Nanobody mutants against 6-carboxy-5,6,7,8-tetrahydropterin synthase

The target, 6-carboxy-5,6,7,8-tetrahydropterin synthase from Clostridium: MNTYYKFKFYINGRHSVTFGTNKSNIHPHTWEVVLIMKTKLDEEVNFTIFEKKLEEYFSNYEGKYLNELDEFIDINPTMENMGKILCEDIKALVDDEVLILKKIEISENPMRTYIIETI

The starting nanobody, numbered sequentially along the chain: EVQLQASGGGFVQPGGSLRLSCAASGYSSTYILMGWFRQAPGKEREFVSAINLYNPSSTYYADSVKGRFTISRDNSKNTVYLQMNSLRAEDTATYYCAPMAVRDLGSSTDRIKYWGQGTQVTVSS

In silico complex, binder last:
Amino acid sequence: MNTYYKFKFYINGRHSVTFGTNKSNIHPHTWEVVLIMKTKLDEEVNFTIFEKKLEEYFSNYEGKYLNELDEFIDINPTMENMGKILCEDIKALVDDEVLILKKIEISENPMRTYIIETI
Amino acid sequence: EVQLQASGGGFVQPGGSLRLSCAASGYSSTYILMGWFRQAPGKEREFVSAINLYNPSSTYYADSVKGRFTISRDNSKNTVYLQMNSLRAEDTATYYCAPMAVRDLGSSTDRIKYWGQGTQVTVSS
């Protein structure tokens, strides 16, 4: 039997994305970010400490125009690229915790979710 | 305005120790790492060590310094330290601190956007 924890966070922000020569208007989204975590070695987890760390991390994106953030100066701030950056950062945030990030899901509407599985 | 203040360098004999400090402010809070780099005369800057500002037990070291150098930070995340023990002549360099993204690990230093003034470490008999 494999067991996992699911954590769900929301980021409100704005972005503009480029496809070819076409750049979208600046527009708002609420991005839903879902983290699927596994515990190491049946250890007890202090979820309050872990959740506060993630809330602090996500607060850095809250209310932002993503295109102005350093990581998006030369990277199109799509849902997919945002998801890749969040995945790398959160893996590092939990590197020595009792939790292991197994999957991240990001969506900007309920019809489409981008999923990254860690290996 | 980004401010990166590396300090604590000096002259030391081989086998000696120094502790470097980096006071950092004004950079984007989406950087989650702080790194130490060094540049010897006539050489390119090279990675030395990095620490996760959200998880200070998460540390990274270049192979050449493992077991001799220890990176740490204060509780406020504003100051990062590099304890350098068992110093060797080849550790002579200017040492710099810089905010890093995770993707900057294992990459060339060209991806680092902000460099402060460094602090000189000279190891000589």

All structures and effects on binding here are computed predictions, not measurements.

Mutant 1. T30N with R103M is predicted to be harmful. In the binder's CDR1, N30 keeps threonine's contacts with target N60, Y61 and E71 and adds a hydrogen bond to N60. In CDR3, methionine leans on target I85 and E88, whereas arginine only grazed the surface. Binder Y54, however, loses target E56, Y57 and N60, which may outweigh those gains. The starting design remains the parent sequence.

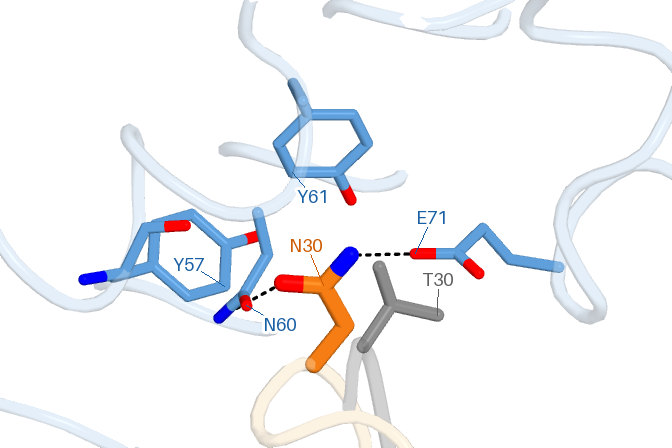
T30N beside target Y57, N60, Y61 and E71, with the old side chain gray, the new one orange and target residues blue. Throughout, dashed lines are the polar contacts of just the one model drawn; some don't hold up in repeat predictions, and the text doesn't count them.

Mutant 2. With Y54F and R103T, predicted affinity is lower. The parent's Y54, in CDR2, rests against target helix residues K53, E56, Y57 and L93 and hydrogen-bonds to N60. Phenylalanine keeps the ring but lacks the hydroxyl, while threonine removes a positive charge near acidic target residues. The model cannot place this mutant reliably, so its contacts cannot tell us which loss matters.

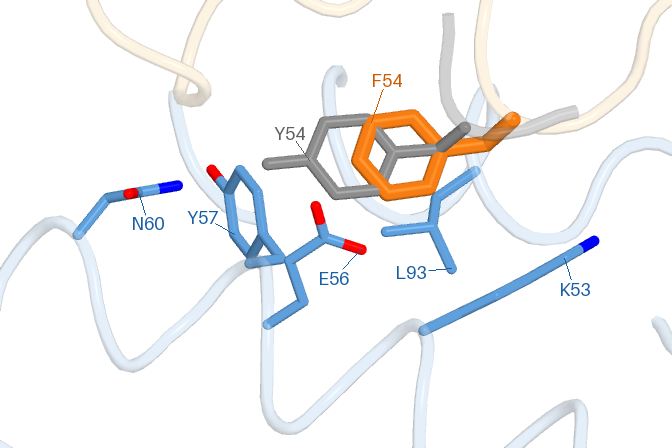
Y54F with target K53, E56, Y57, N60 and L93.

Mutant 3. Y54K plus R103K makes the nanobody much less likely to bind, by the model. Position 103 stays positive, but 54 trades its ring for a flexible, charged chain where tyrosine touched target K53. Repulsion between the lysines is plausible, though there is no dependable structure in which to check it.

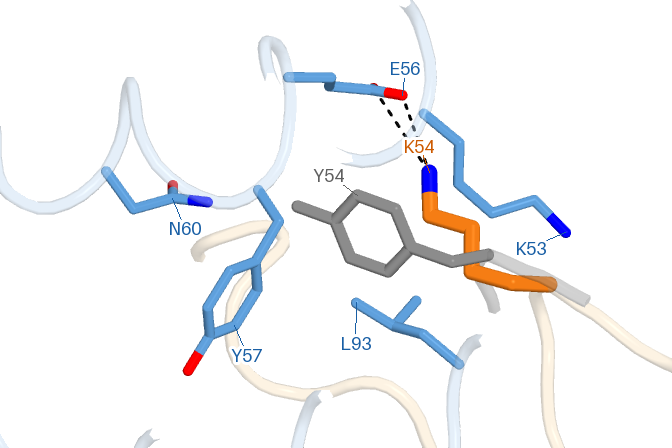
Y54K with target K53, E56, Y57, N60 and L93.

Mutant 4. N52I and S57R, both in CDR2, are together predicted to destabilize the complex. Binder N52 hydrogen-bonded to the backbone of target A92, and binder S57 to target D96. Their replacements touch the same partners without those bonds, and arginine forms no salt bridge despite the neighboring acid. Framework K77 also loses its salt bridge to target E56. Added bulk seems a poor exchange for these polar links.

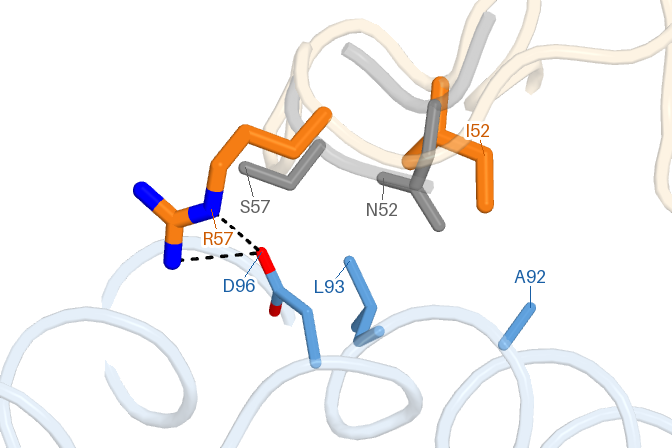
N52I and S57R near target A92, L93 and D96.

Mutant 5. N55I with S58N, also in CDR2, gives higher predicted affinity. Isoleucine gives up asparagine's hydrogen bond to target D96 and lies against D95 and D96 instead. Position 58 goes from marginal contact to none that persists. Binder I32 shifts from target Y57 onto A92 and L93, and this nonpolar fit may explain the gain, though neither mutation can be credited separately. This mutant becomes the parent sequence.

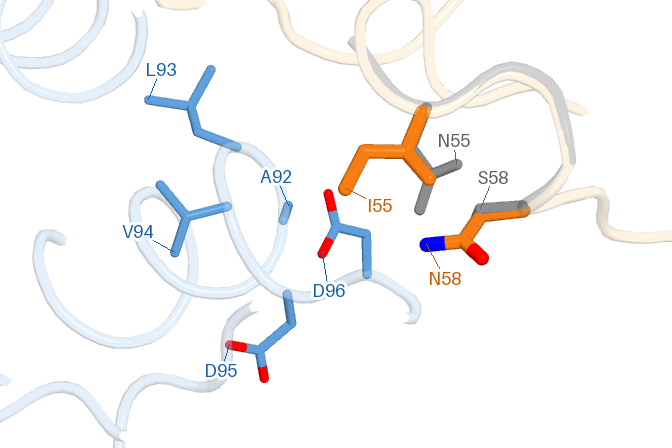
N55I and S58N near target A92, L93, V94, D95 and D96, with the old binder laid onto the new pose.

Mutant 6. S29D combined with Y54F is predicted to be very harmful, and no trustworthy pose emerges. In the parent, CDR1 residue S29 hydrogen-bonds to target N60, while Y54 sits against target K53 and L93. Aspartate cannot donate a hydrogen bond as serine does, and might be repelled by target E56. Y54F has now appeared in two setbacks, but never alone.

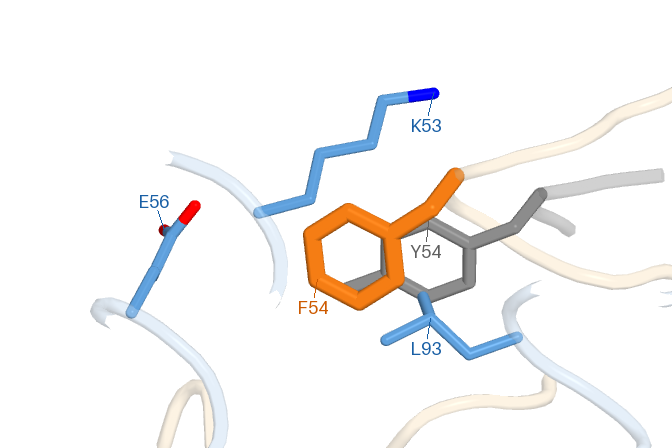
Y54F with target K53, E56 and L93.

Mutant 7. For Y31K and V102R, predicted affinity is far lower. In CDR1, tyrosine's hydrogen bond to target D70 gives way to a lysine that merely touches E71. In CDR3, R102 only brushes target E88 and A92, much as valine did. Binder S29 also loses its bond to target N60. Neither new charge finds a salt bridge, which suggests that being near acids is not enough.

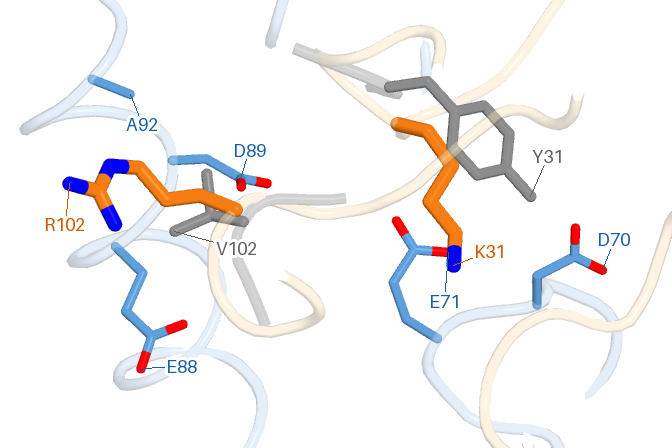
Y31K and V102R among target D70, E71, E88, D89 and A92.

Mutant 8. I55Q together with A101K is predicted to stabilize the complex. Glutamine replaces isoleucine's contact with target D95 and D96 by a hydrogen bond to the backbone of L93. In CDR3, where alanine had no lasting contact, K101 reaches the target loop at D70 and E71 and forms a salt bridge with E71. Either new link could be responsible, and both mutations join the parent sequence.

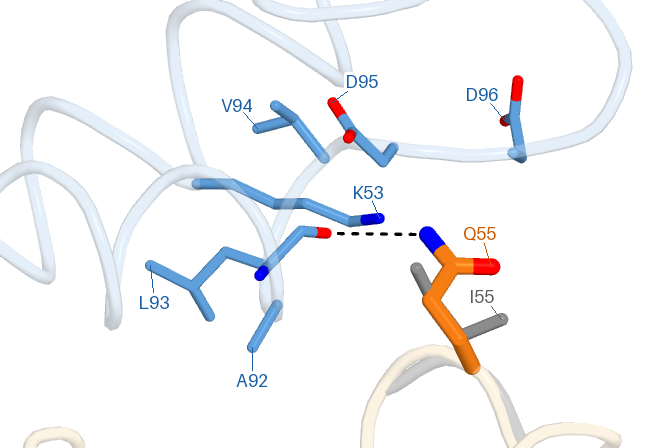
I55Q with target K53, A92, L93, V94, D95 and D96.

Mutant 9. N52D leaves the nanobody much less likely to bind, by the model, which finds no convincing pose. The parent's N52 hydrogen-bonds to the backbone of target A92. Aspartate is almost the same shape but lacks the amide NH2, so it probably faces a backbone carbonyl with a negative charge and no hydrogen to donate. Isoleucine in mutant 4 could not make this bond either.

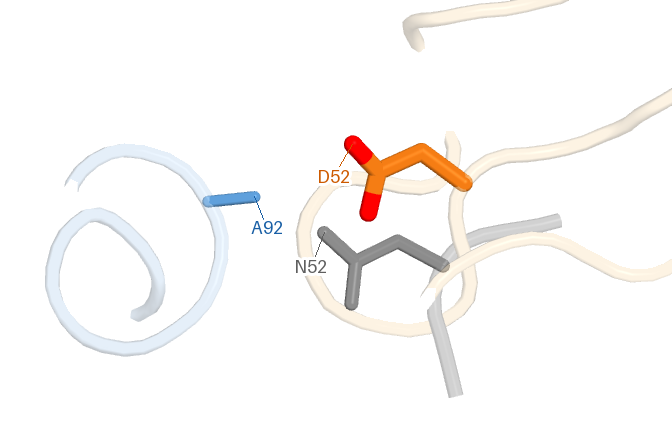
N52D beside target A92.

Mutant 10. The CDR1 pair S29N and T30G is predicted to destabilize the complex greatly. N29 hydrogen-bonds to target S59 and the E56 backbone, but drops serine's bond to N60. Glycine gives up threonine's packing against target Y57, N60 and E71 and its hydrogen bond to E71, and may loosen the loop. Farther away, binder R103 loses a salt bridge that it makes with target D74 in the current parent.

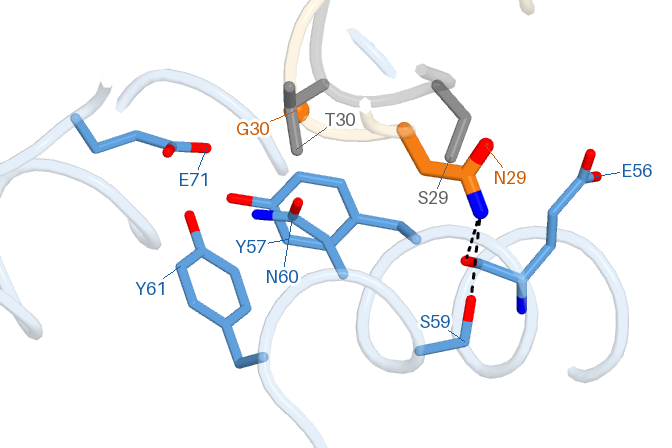
S29N and T30G with target E56, Y57, S59, N60, Y61 and E71.

Mutant 11. S29T with R111K is predicted to be harmless, leaving affinity about the same. Threonine retains a hydroxyl and the hydrogen bond to target N60, though not the contact with E56. In CDR3, lysine takes over arginine's salt bridge to target D74, while binder R103 loses its own. Preserving the chemistry at both mutated positions seems sufficient. The parent sequence stays as it is.

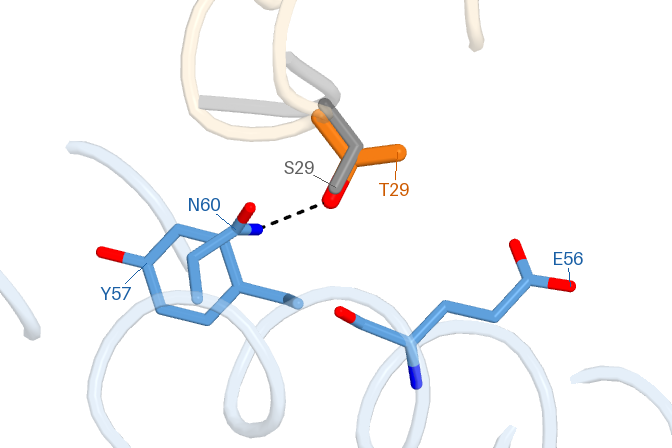
S29T with target E56, Y57 and N60.

Mutant 12. With I32F and Y114D, predicted affinity drops sharply. CDR1 residue I32 fits against target D89, A92 and L93, whereas the larger phenylalanine leaves A92 and touches Y57. In CDR3, Y114 only skimmed target D70, and aspartate makes no stable contact. Binder K113 also comes away from D70. A poorly fitting ring and repulsion from the acidic loop are both possible causes.

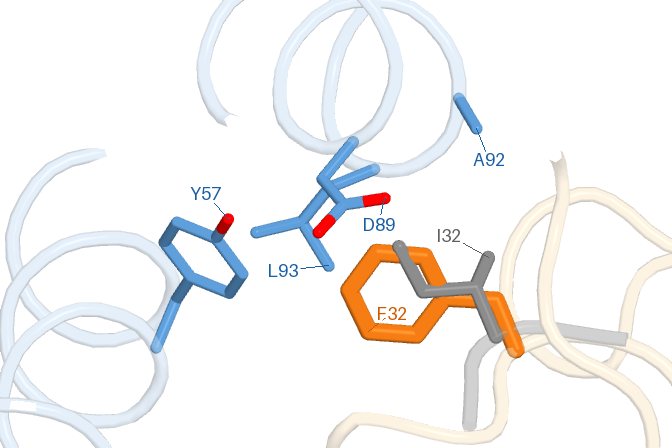
I32F among target Y57, D89, A92 and L93.

Mutant 13. K101R leaves predicted affinity essentially unchanged. Lysine's salt bridge to target E71 is replaced by a hydrogen bond from arginine to the D70 backbone, and binder S28 gains a bond to target N60. That particular salt bridge therefore seems replaceable, at least by another long, basic residue that reaches the loop. The parent sequence keeps K101.

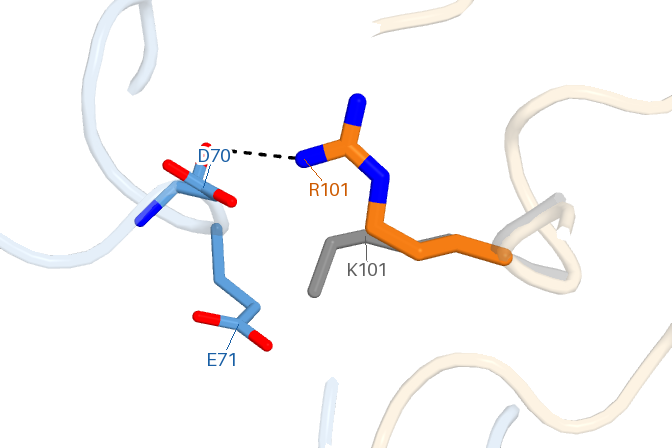
K101R beside target D70 and E71.

Mutant 14. S28D, in CDR1, is predicted to be helpful. Serine hardly reached target N60, and aspartate now rests against it. No new hydrogen bond or salt bridge appears, so the contacts explain the gain only in part. Because the mutation is made alone, the credit is its own, and D28 enters the parent sequence.

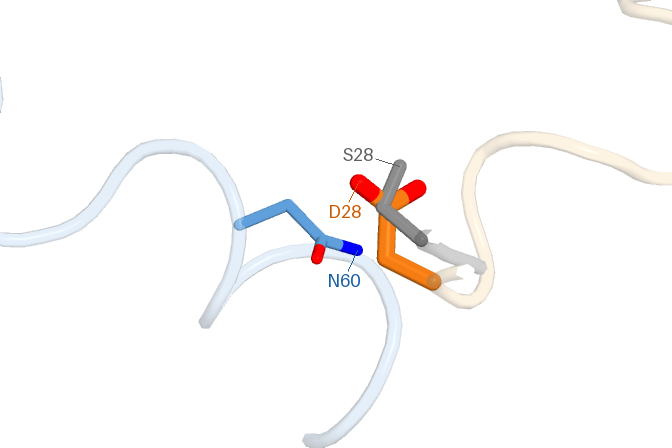
S28D beside target N60.

Mutant 15. I32F paired with Q55K is predicted to be very harmful, and the model settles on no reliable arrangement. The parent's Q55 hydrogen-bonds to the target backbone at L93 and D95, a geometry that lysine may not reproduce even with acids close by. I32F again removes the isoleucine lying against target D89, A92 and L93. Its second appearance in a large loss makes it suspect without isolating it.

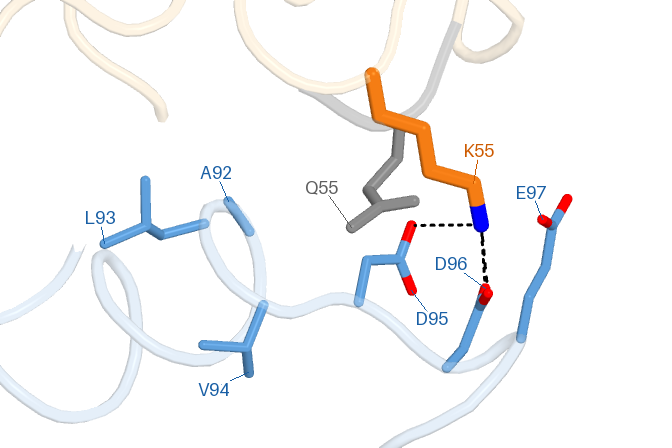
Q55K with target A92, L93, V94, D95, D96 and E97.

Mutant 16. Given Y54S and R111Y, the nanobody is about as likely to bind as before, by the model. Serine still touches target L93 and adds hydrogen bonds to K53 and the L93 backbone. Y111 gives up arginine's salt bridge to target D74 and makes only glancing contact. Neither the ring at 54 nor that bridge appears essential, although a gain at one site could mask a loss at the other. The parent sequence is retained.

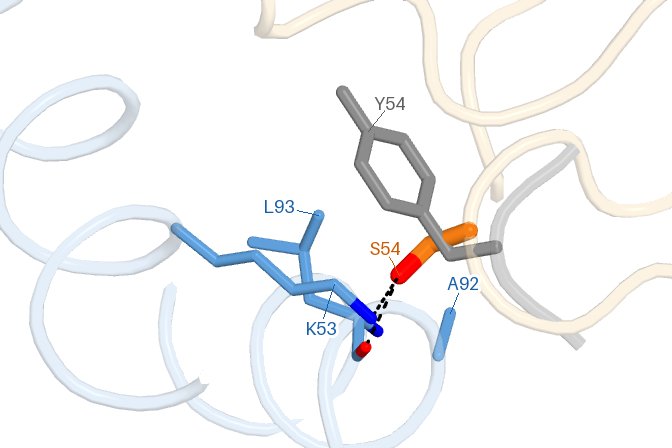
Y54S with target K53, A92 and L93.

Mutant 17. S29Y and V102K together are predicted to destabilize the complex severely. The parent's S29 nestles against the target helix, hydrogen-bonding to N60 and the E56 backbone, and tyrosine is probably too large for that spot. Lysine puts a charge where valine lightly touched target E88, D89 and A92, echoing V102R. With no credible pose, these explanations remain tentative.

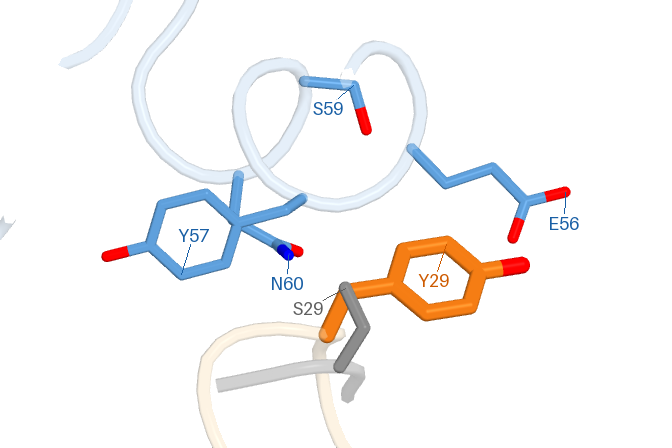
S29Y with target E56, Y57, S59 and N60.

Mutant 18. With D28S and S29L, predicted affinity is much lower. Restoring serine at 28 weakens the contact with target N60 and undoes mutant 14. Leucine still touches target E56 but cannot replace serine's hydrogen bonds. Binder Y54 also loses target K53, and Q55 its bond to the L93 backbone. The drop is larger than the gain from S28D, suggesting that leucine adds a cost of its own.

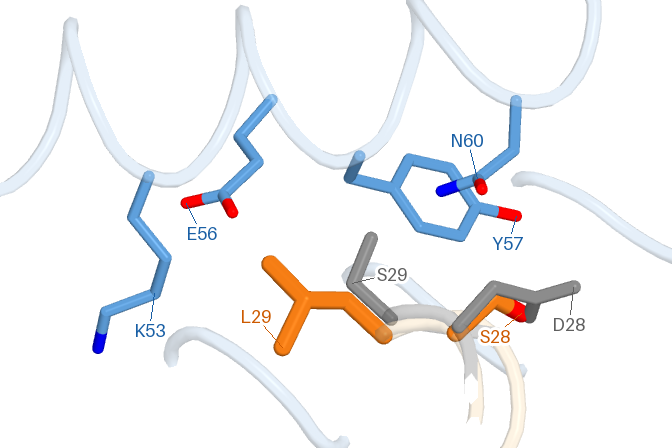
S29L and D28S with target K53, E56, Y57 and N60.

The best design overall is mutant 14, which differs from the start by S28D, N55Q, S58N and A101K. Its interface is modelled with confidence, and its predicted affinity is far higher than the starting design's.

Final sequence: EVQLQASGGGFVQPGGSLRLSCAASGYDSTYILMGWFRQAPGKEREFVSAINLYQPSNTYYADSVKGRFTISRDNSKNTVYLQMNSLRAEDTATYYCAPMKVRDLGSSTDRIKYWGQGTQVTVSS

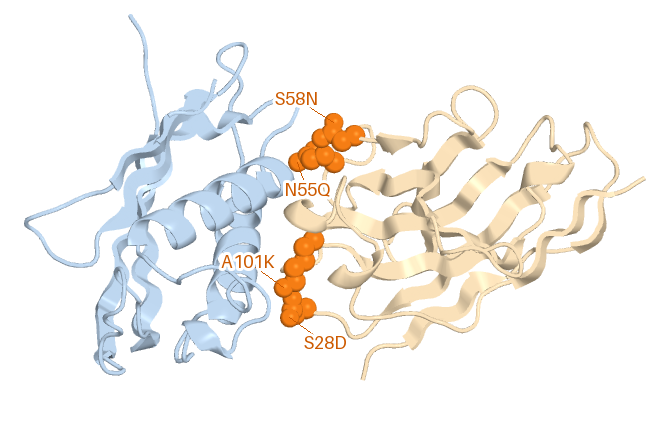
The whole final complex, with the target pale blue, the binder pale orange and side chains that differ from the start as orange spheres.

Along the target helix bearing E56 and N60, the predictions favor compact polar residues in CDR1: aspartate at 28, serine or threonine at 29 to hydrogen-bond with N60, and the original threonine at 30. Around target A92 and L93, they favor isoleucine at binder position 32 and neutral amides, N52 and Q55, that bond to the target backbone. Position 54 accommodates tyrosine or serine, perhaps because both carry a hydroxyl.

The acidic target loop at D70, E71 and D74 suits long, basic CDR3 side chains that can actually reach it. In the final model these are K101, R103, R111 and K113, with arginine also tolerated at 101 and some freedom at 111.

The clearest thing to avoid is aspartate at 52. The predictions also disfavor bulky or acidic residues at 29, glycine at 30, phenylalanine at 32 or 54, aspartate at 114, and positive charges at 31, 54, 55 or 102, although each of these was tried only alongside another mutation.